Mutational analysis of a minibinder against UPF0145 protein BLi01945/BL05168

The site on UPF0145 protein BLi01945/BL05168, from Bacillota, posed a mixed chemical problem: a binder had to cover leucine and isoleucine side chains on helices and strands while accommodating the lysines and glutamates among them. Each variant of an 85-residue minibinder was compared with the incumbent, the best design up to that point. All structures and binding effects were computed, not measured.

Target sequence: MIIVTTDTIANQNIVEVKGLVTSSIVQSRNIGKDILSGLKSVIGGELKNYTQMLEDSKKAVRERLVNQAEELGANAIVGLRFELSAGQGTSELIGYGTAVVIG

Starting binder: SEEKAKEIARRGRENRPEIRKPFRKVKAYAIKEFGEDVADFFNFLEDFDISGLVEKKDGKWYLYVPGIDVYVVYDEETDEVSIEN

In silico complex, binder last:
């Protein structure tokens, strides 16, 4: 599966559009509440842990997008994007792209 | 392909280019206050559309950091950064 953030793939033609692929992971509750009263090293450590969680979530979302694209009969994903948003004590990592056949 | 790469970078900058300066100020402040280890978090965020974490109100840019539940605030008028819970 070829995956790109561009709308096209160099030296390849899109011969069919199979559809949108999308997936997300939601994290609830942040364990670092009231962290500002703590040591600076604790704040840095909590951000490092959160970054690792986001990296793992990004990998999981990517795998889900690949599986969706394969189920649609695609051999590539173009326009891959990731968004990170938050609201009401949660955060959400969203991935999406367009599943296509290149030939 | 070099033309395609330049186009992608240009499109990424155009989503919300007004966030670029506030983000840079917030990143510099966080590294200074909490050390270089936090740089990885802000570098990771550069690959995302973070419009859902950013709000502008009364001349201030609020960046929400979900992992530690704080707002990092850039004040356009004073050019200063602070942290709020």
């Amino acid at each position: 599966m070829i995956i790109v953030t561009t709308d096209t793939i160099a030296n390849q033609n899109i011969v069919e559009v199979k559809g949108l692929v999308t997936s997300s992971i939601v994290q609830s509750r942040n364990i670092g509440k009231d962290i500002l009263s703590g040591l600076k090293s604790v704040i840095g450590g909590e951000l490092k842990n959160y970054t690792q969680m986001l990296e793992d979530s990004k990998k999981a979302v990517r795998e889900r997008l690949v599986n969706q694209a394969e189920e649609l009969g695609a051999n590539a994903i173009v326009g891959l994007r990731f968004e990170l948003s938050a609201g009401q004590g949660t955060s959400e990592l969203i991935g999406y792209g367009t599943a296509v056949v290149i030939g | 392909s070099e033309e395609k790469a330049k186009e992608i970078a240009r499109r990424g900058r155009e989503n919300r280019p007004e966030i670029r300066k506030p983000f840079r100020k917030v990143k510099a402040y966080a590294i200074k206050e909490f050390g270089e280890d936090v740089a990885d978090f802000f570098n990771f965020l550069e690959d995302f559309d973070i419009s859902g974490l950013v709000e502008k109100k009364d001349g201030k840019w609020y960046l929400y950091v979900p992992g530690i539940d704080v707002y990092v605030v850039y004040d356009e008028e004073t050019d200063e950064v602070s942290i709020e819970n």

1. Binding with D69N was predicted to improve. In the binder's third strand, D69 had rested against target N30, whereas the asparagine only grazed target I31, Q88 and G89. Removing a charge from the interface edge may have helped, as may new packing of binder I8 against target E83 and I94. D69N was carried forward.

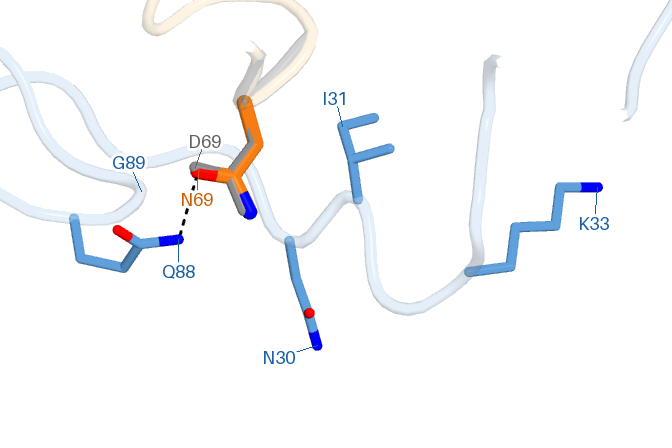
D69N near target N30, I31, Q88 and G89, with the old side chain gray, the new one orange and target residues blue. These views use one predicted model apiece and draw its polar contacts as dashes; a bond that most other predictions lack is treated as absent in the text.

2. Applied to this binder, L45S/L53Y was predicted to be highly detrimental. Helix residue L45 had lightly touched target L84, and loop residue L53 had covered target L84, S85 and A86. The variant could not be placed reliably on the target. Serine may have weakened the binder's core, or tyrosine may have crowded the target strand.

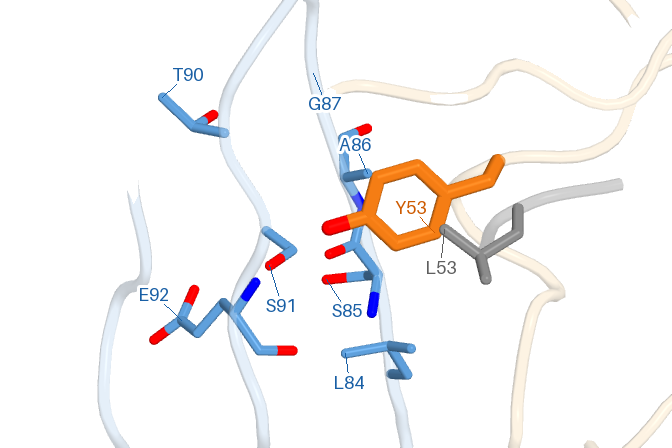
L53Y laid onto the earlier design's pose, beside target L84, S85 and A86.

3. For F34K/D49Y, predicted affinity was far lower than the incumbent's, and no dependable complex emerged. F34, in the second helix, had lain against target K40 and I43, where lysine would bring like charges together. Loop residue D49 had made backbone hydrogen bonds with target F82 and L84, which a bulky tyrosine might disturb. Either mutation could have been responsible.

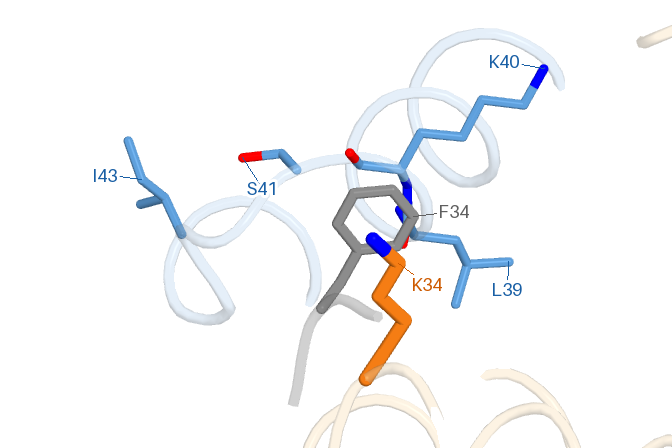
F34K beside target K40 and I43.

4. The E33D/E84G variant was expected to bind worse. Binder E33, in the second helix, had formed a salt bridge with target K40, which the shorter aspartate barely reached in this model. Binder position 84 skimmed target L36 before and after, although glycine could have loosened its strand. Hydrogen bonds from binder R13 and Y64 also disappeared, so the cause remained unresolved.

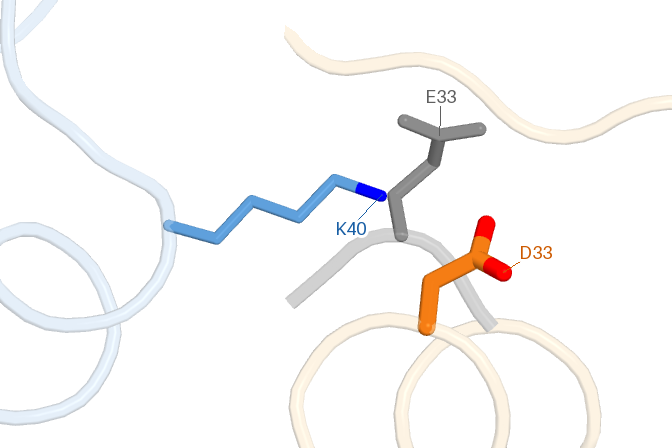
E33D beside target K40.

5. Mutation K6I diminished predicted binding. K6, in the first helix, had only brushed target T22, and isoleucine made no lasting contact. Binder I8 left target I94 and Y96, while binder R13 gained a salt bridge with target D7. The helix may have shifted, but the contacts gave no clear explanation.

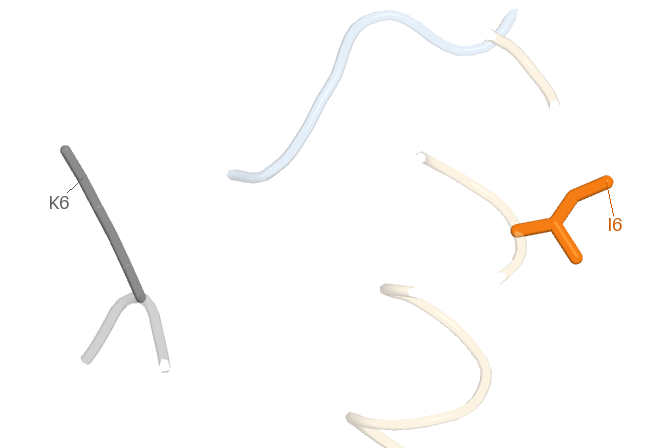
K6I with the old binder laid onto the new pose and no target residue near enough to draw.

6. In short, V38A/Y64F gave better predicted binding. In the third helix, alanine retained little of valine's contact with target L47. In the second strand, phenylalanine stayed against target A86 but lacked tyrosine's hydrogen bond to the target G89 backbone. That bond was evidently dispensable, although these reduced contacts did not explain the gain. Both mutations entered the incumbent.

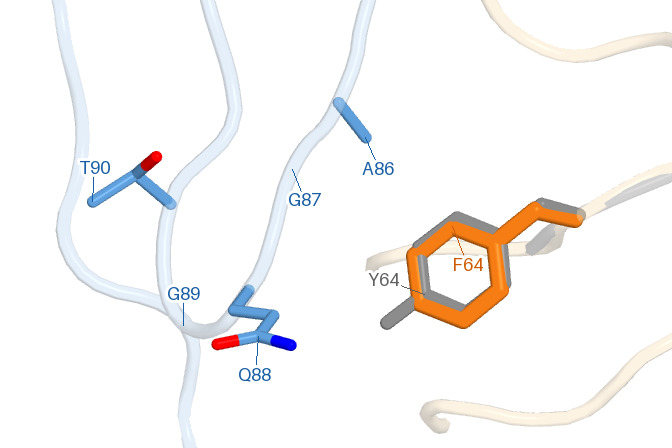
Y64F beside target A86, G87 and G89.

7. Binding with A9P/F34N was predicted to worsen sharply, leaving no credible binding pose. A9 had scarcely touched target D7, but proline could have broken the binder's first helix. Asparagine removed the ring that had covered target K40 and I43. As in variant 3, a need for nonpolar bulk at position 34 was plausible, but the second mutation prevented a firm assignment.

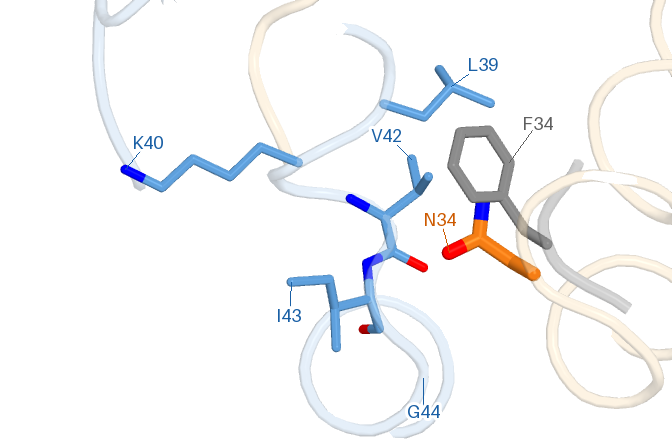
F34N beside target K40 and I43.

8. In this binder, I68K was predicted to be severely detrimental, and the bound arrangement became uncertain. Loop residue I68 had nestled against target I35, E46 and L47. Lysine might in principle have paired with E46, but the result suggested that this largely hydrophobic patch needed a nonpolar partner.

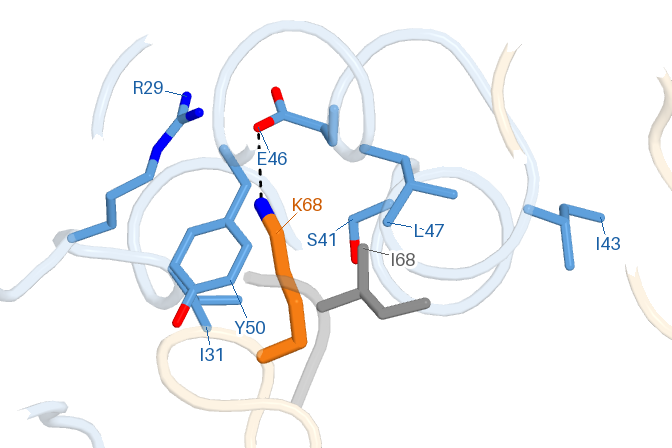
I68K among target I43, E46, L47 and Y50.

9. Variant D37G/D40K had higher predicted affinity than the incumbent. Both positions lay in the third helix. D37 had pressed against target G44, and glycine made only light contact there. D40 had lacked a steady partner, whereas the new lysine lay along target K48, presumably through its hydrocarbon stem. Binder F34, F41 and F48 gained contacts with target L47, L54 and K58, respectively, suggesting that the helix settled more closely. The pair was retained, with the individual contributions unknown.

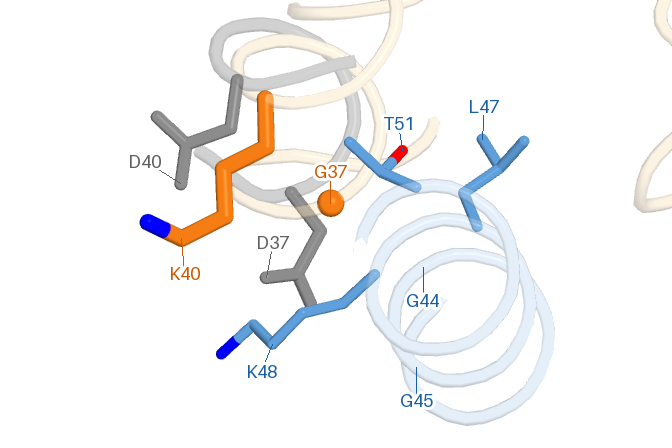
D37G/D40K facing target G44, L47, K48 and T51.

10. The E33D variant was expected to bind about as well as the incumbent and was not adopted. This time aspartate kept the salt bridge with target K40, so either acid apparently sufficed. The decline in variant 4 may therefore have reflected E84G or the earlier sequence background.

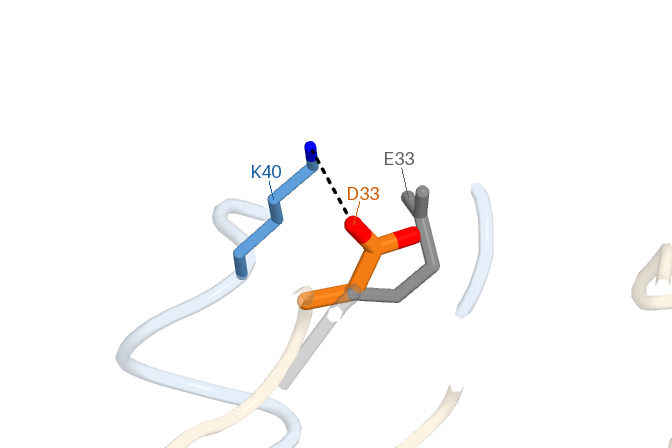
E33D next to target K40.

11. Mutation F48I enhanced predicted binding. The loop phenylalanine had spread across target K58, F82, E83, L84 and L93, whereas isoleucine engaged only F82 and L84. Binder F44 now reached target L93, and binder K40 replaced it against target T51. The smaller, still hydrophobic side chain may have let its neighbors fit better. F48I joined the incumbent.

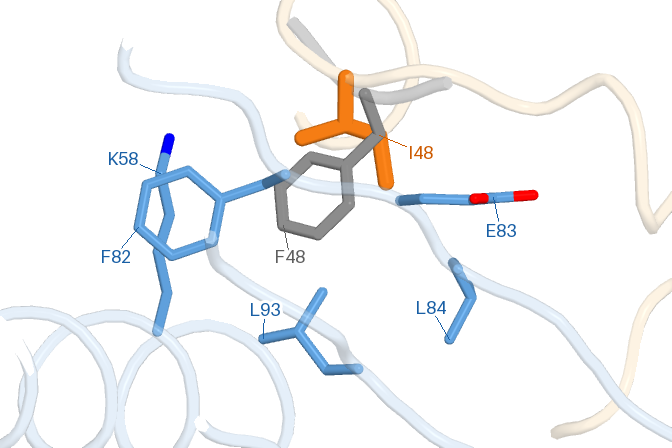
F48I among target K58, F82, E83, L84 and L93.

12. The result for G12S was no appreciable change in predicted binding. Glycine in the first helix had made no persistent target contact, and serine merely grazed target R81. The position seemed too peripheral for a small hydroxyl side chain to matter, and the incumbent stood.

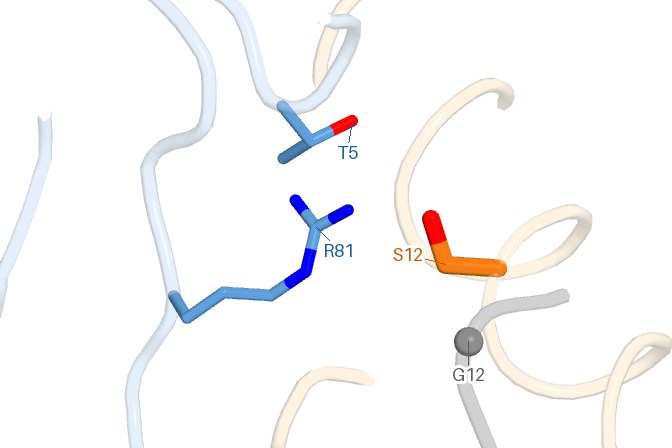
G12S near target T5 and R81.

13. Binding with N69S/V70F was predicted to hold. In the third strand, serine exchanged faint contacts with target I31 and Q88 for a hydrogen bond to target N30, while phenylalanine took over valine's contact with target L36. Binder G67 gained a backbone hydrogen bond with target I31, but binder I68 and I83 lost contact with target I43 and L36, respectively. Gains and losses may have cancelled, and neither mutation was kept.

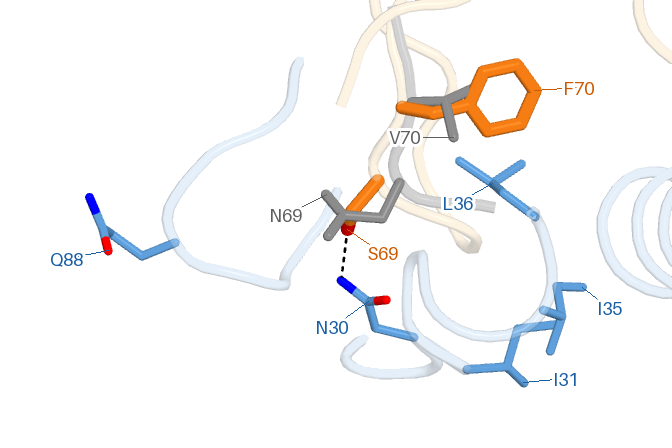
N69S/V70F beside target N30, I31 and L36.

14. Applied to the incumbent, F41P was predicted to be strongly detrimental, with no trustworthy pose remaining. From the third helix, F41 had contacted target L47, Y50 and L54 and made a backbone hydrogen bond to target T51. Proline lacks both the aromatic ring and the backbone NH, so lost packing and a distorted helix were both plausible causes.

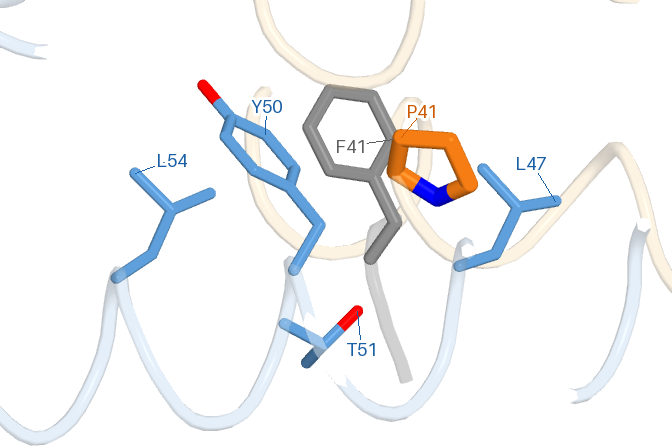
F41P facing target L47, Y50, T51 and L54.

15. For R24E/D49E, predicted affinity was similar to the incumbent's, and the pair was not adopted. Position 24, in the second helix, had no stable target contact with either charge. E49 preserved the backbone hydrogen bonds to target F82 and L84 and still lay against target E83, without aspartate's close approach of like charges. The backbone pairing appeared to matter more than the acid's length.

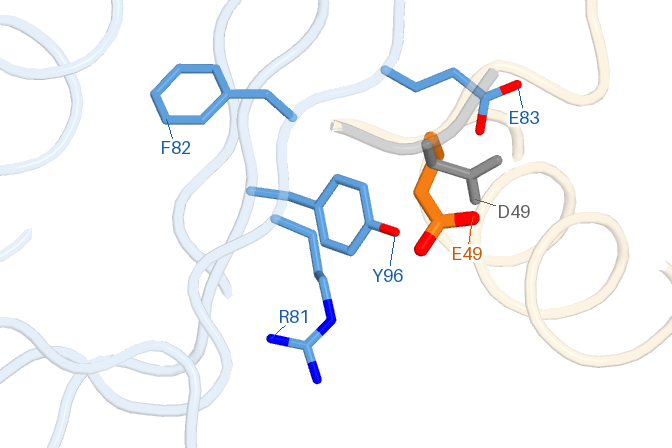
D49E beside target R81, F82 and E83.

16. The G37E/I68A variant was expected to bind far worse. Glutamate in the third helix contacted target G44 and K48, while binder K40 lost target K48 and T51, and binder F34 lost target L47. Alanine gave up isoleucine's hold on target I43 and L47, only skimming target I31 and I35. Lost hydrophobic bulk at position 68 would agree with variant 8, although crowding at position 37 could also have contributed.

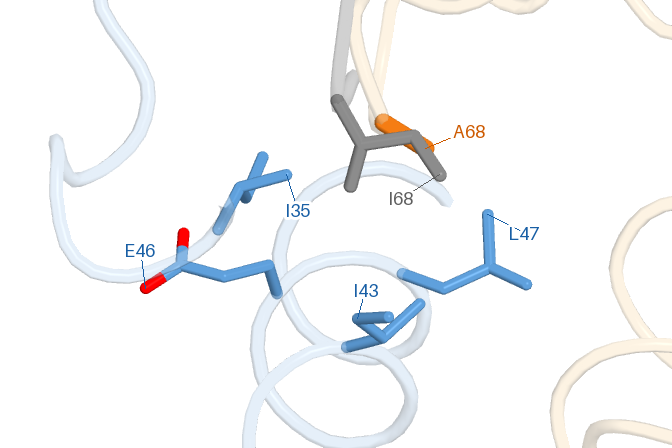
I68A near target I35, I43, E46 and L47.

The best design overall was variant 11, carrying D37G/V38A/D40K/F48I/Y64F/D69N. It was predicted to bind far better than the starting binder, with a confidently modelled interface.

Final binder: SEEKAKEIARRGRENRPEIRKPFRKVKAYAIKEFGEGAAKFFNFLEDIDISGLVEKKDGKWYLFVPGINVYVVYDEETDEVSIEN

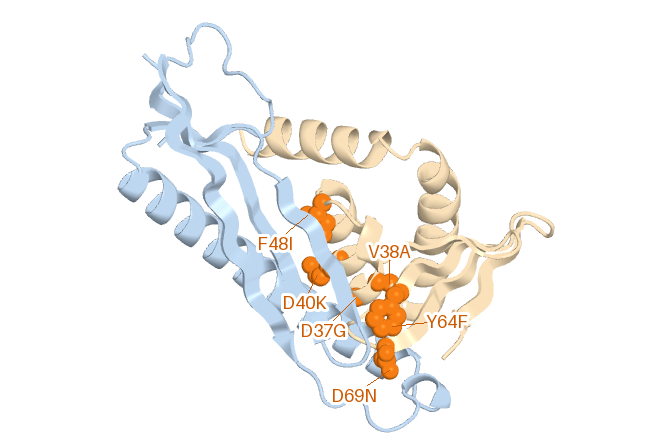
The final complex, with the target pale blue, the binder pale orange and side chains that differ from the start shown as orange spheres.

The predictions favored hydrophobic coverage of the target's helical surface from I43 to L54, supplied by binder F34, F41, F44 and I68. Single mutations supported this most directly at positions 41 and 68. On the target strand, they favored isoleucine over phenylalanine at binder position 48, against target F82 and L84, alongside backbone pairing from an aspartate or glutamate at 49. Binder L53 and F64 covered target L84 through G87, and valine or phenylalanine at 70 met target L36.

Around this core, the models accepted either acid at binder position 33 opposite target K40 and preferred neutral asparagine to aspartate at 69. They also favored G37 with K40, and A38 with F64, each tested only as a pair. The changes to avoid were lysine at 68, proline at 41 and isoleucine at 6. On the weaker evidence of paired mutations, polar residues at 34, alanine at 68 and the L45S/L53Y combination were also disfavored.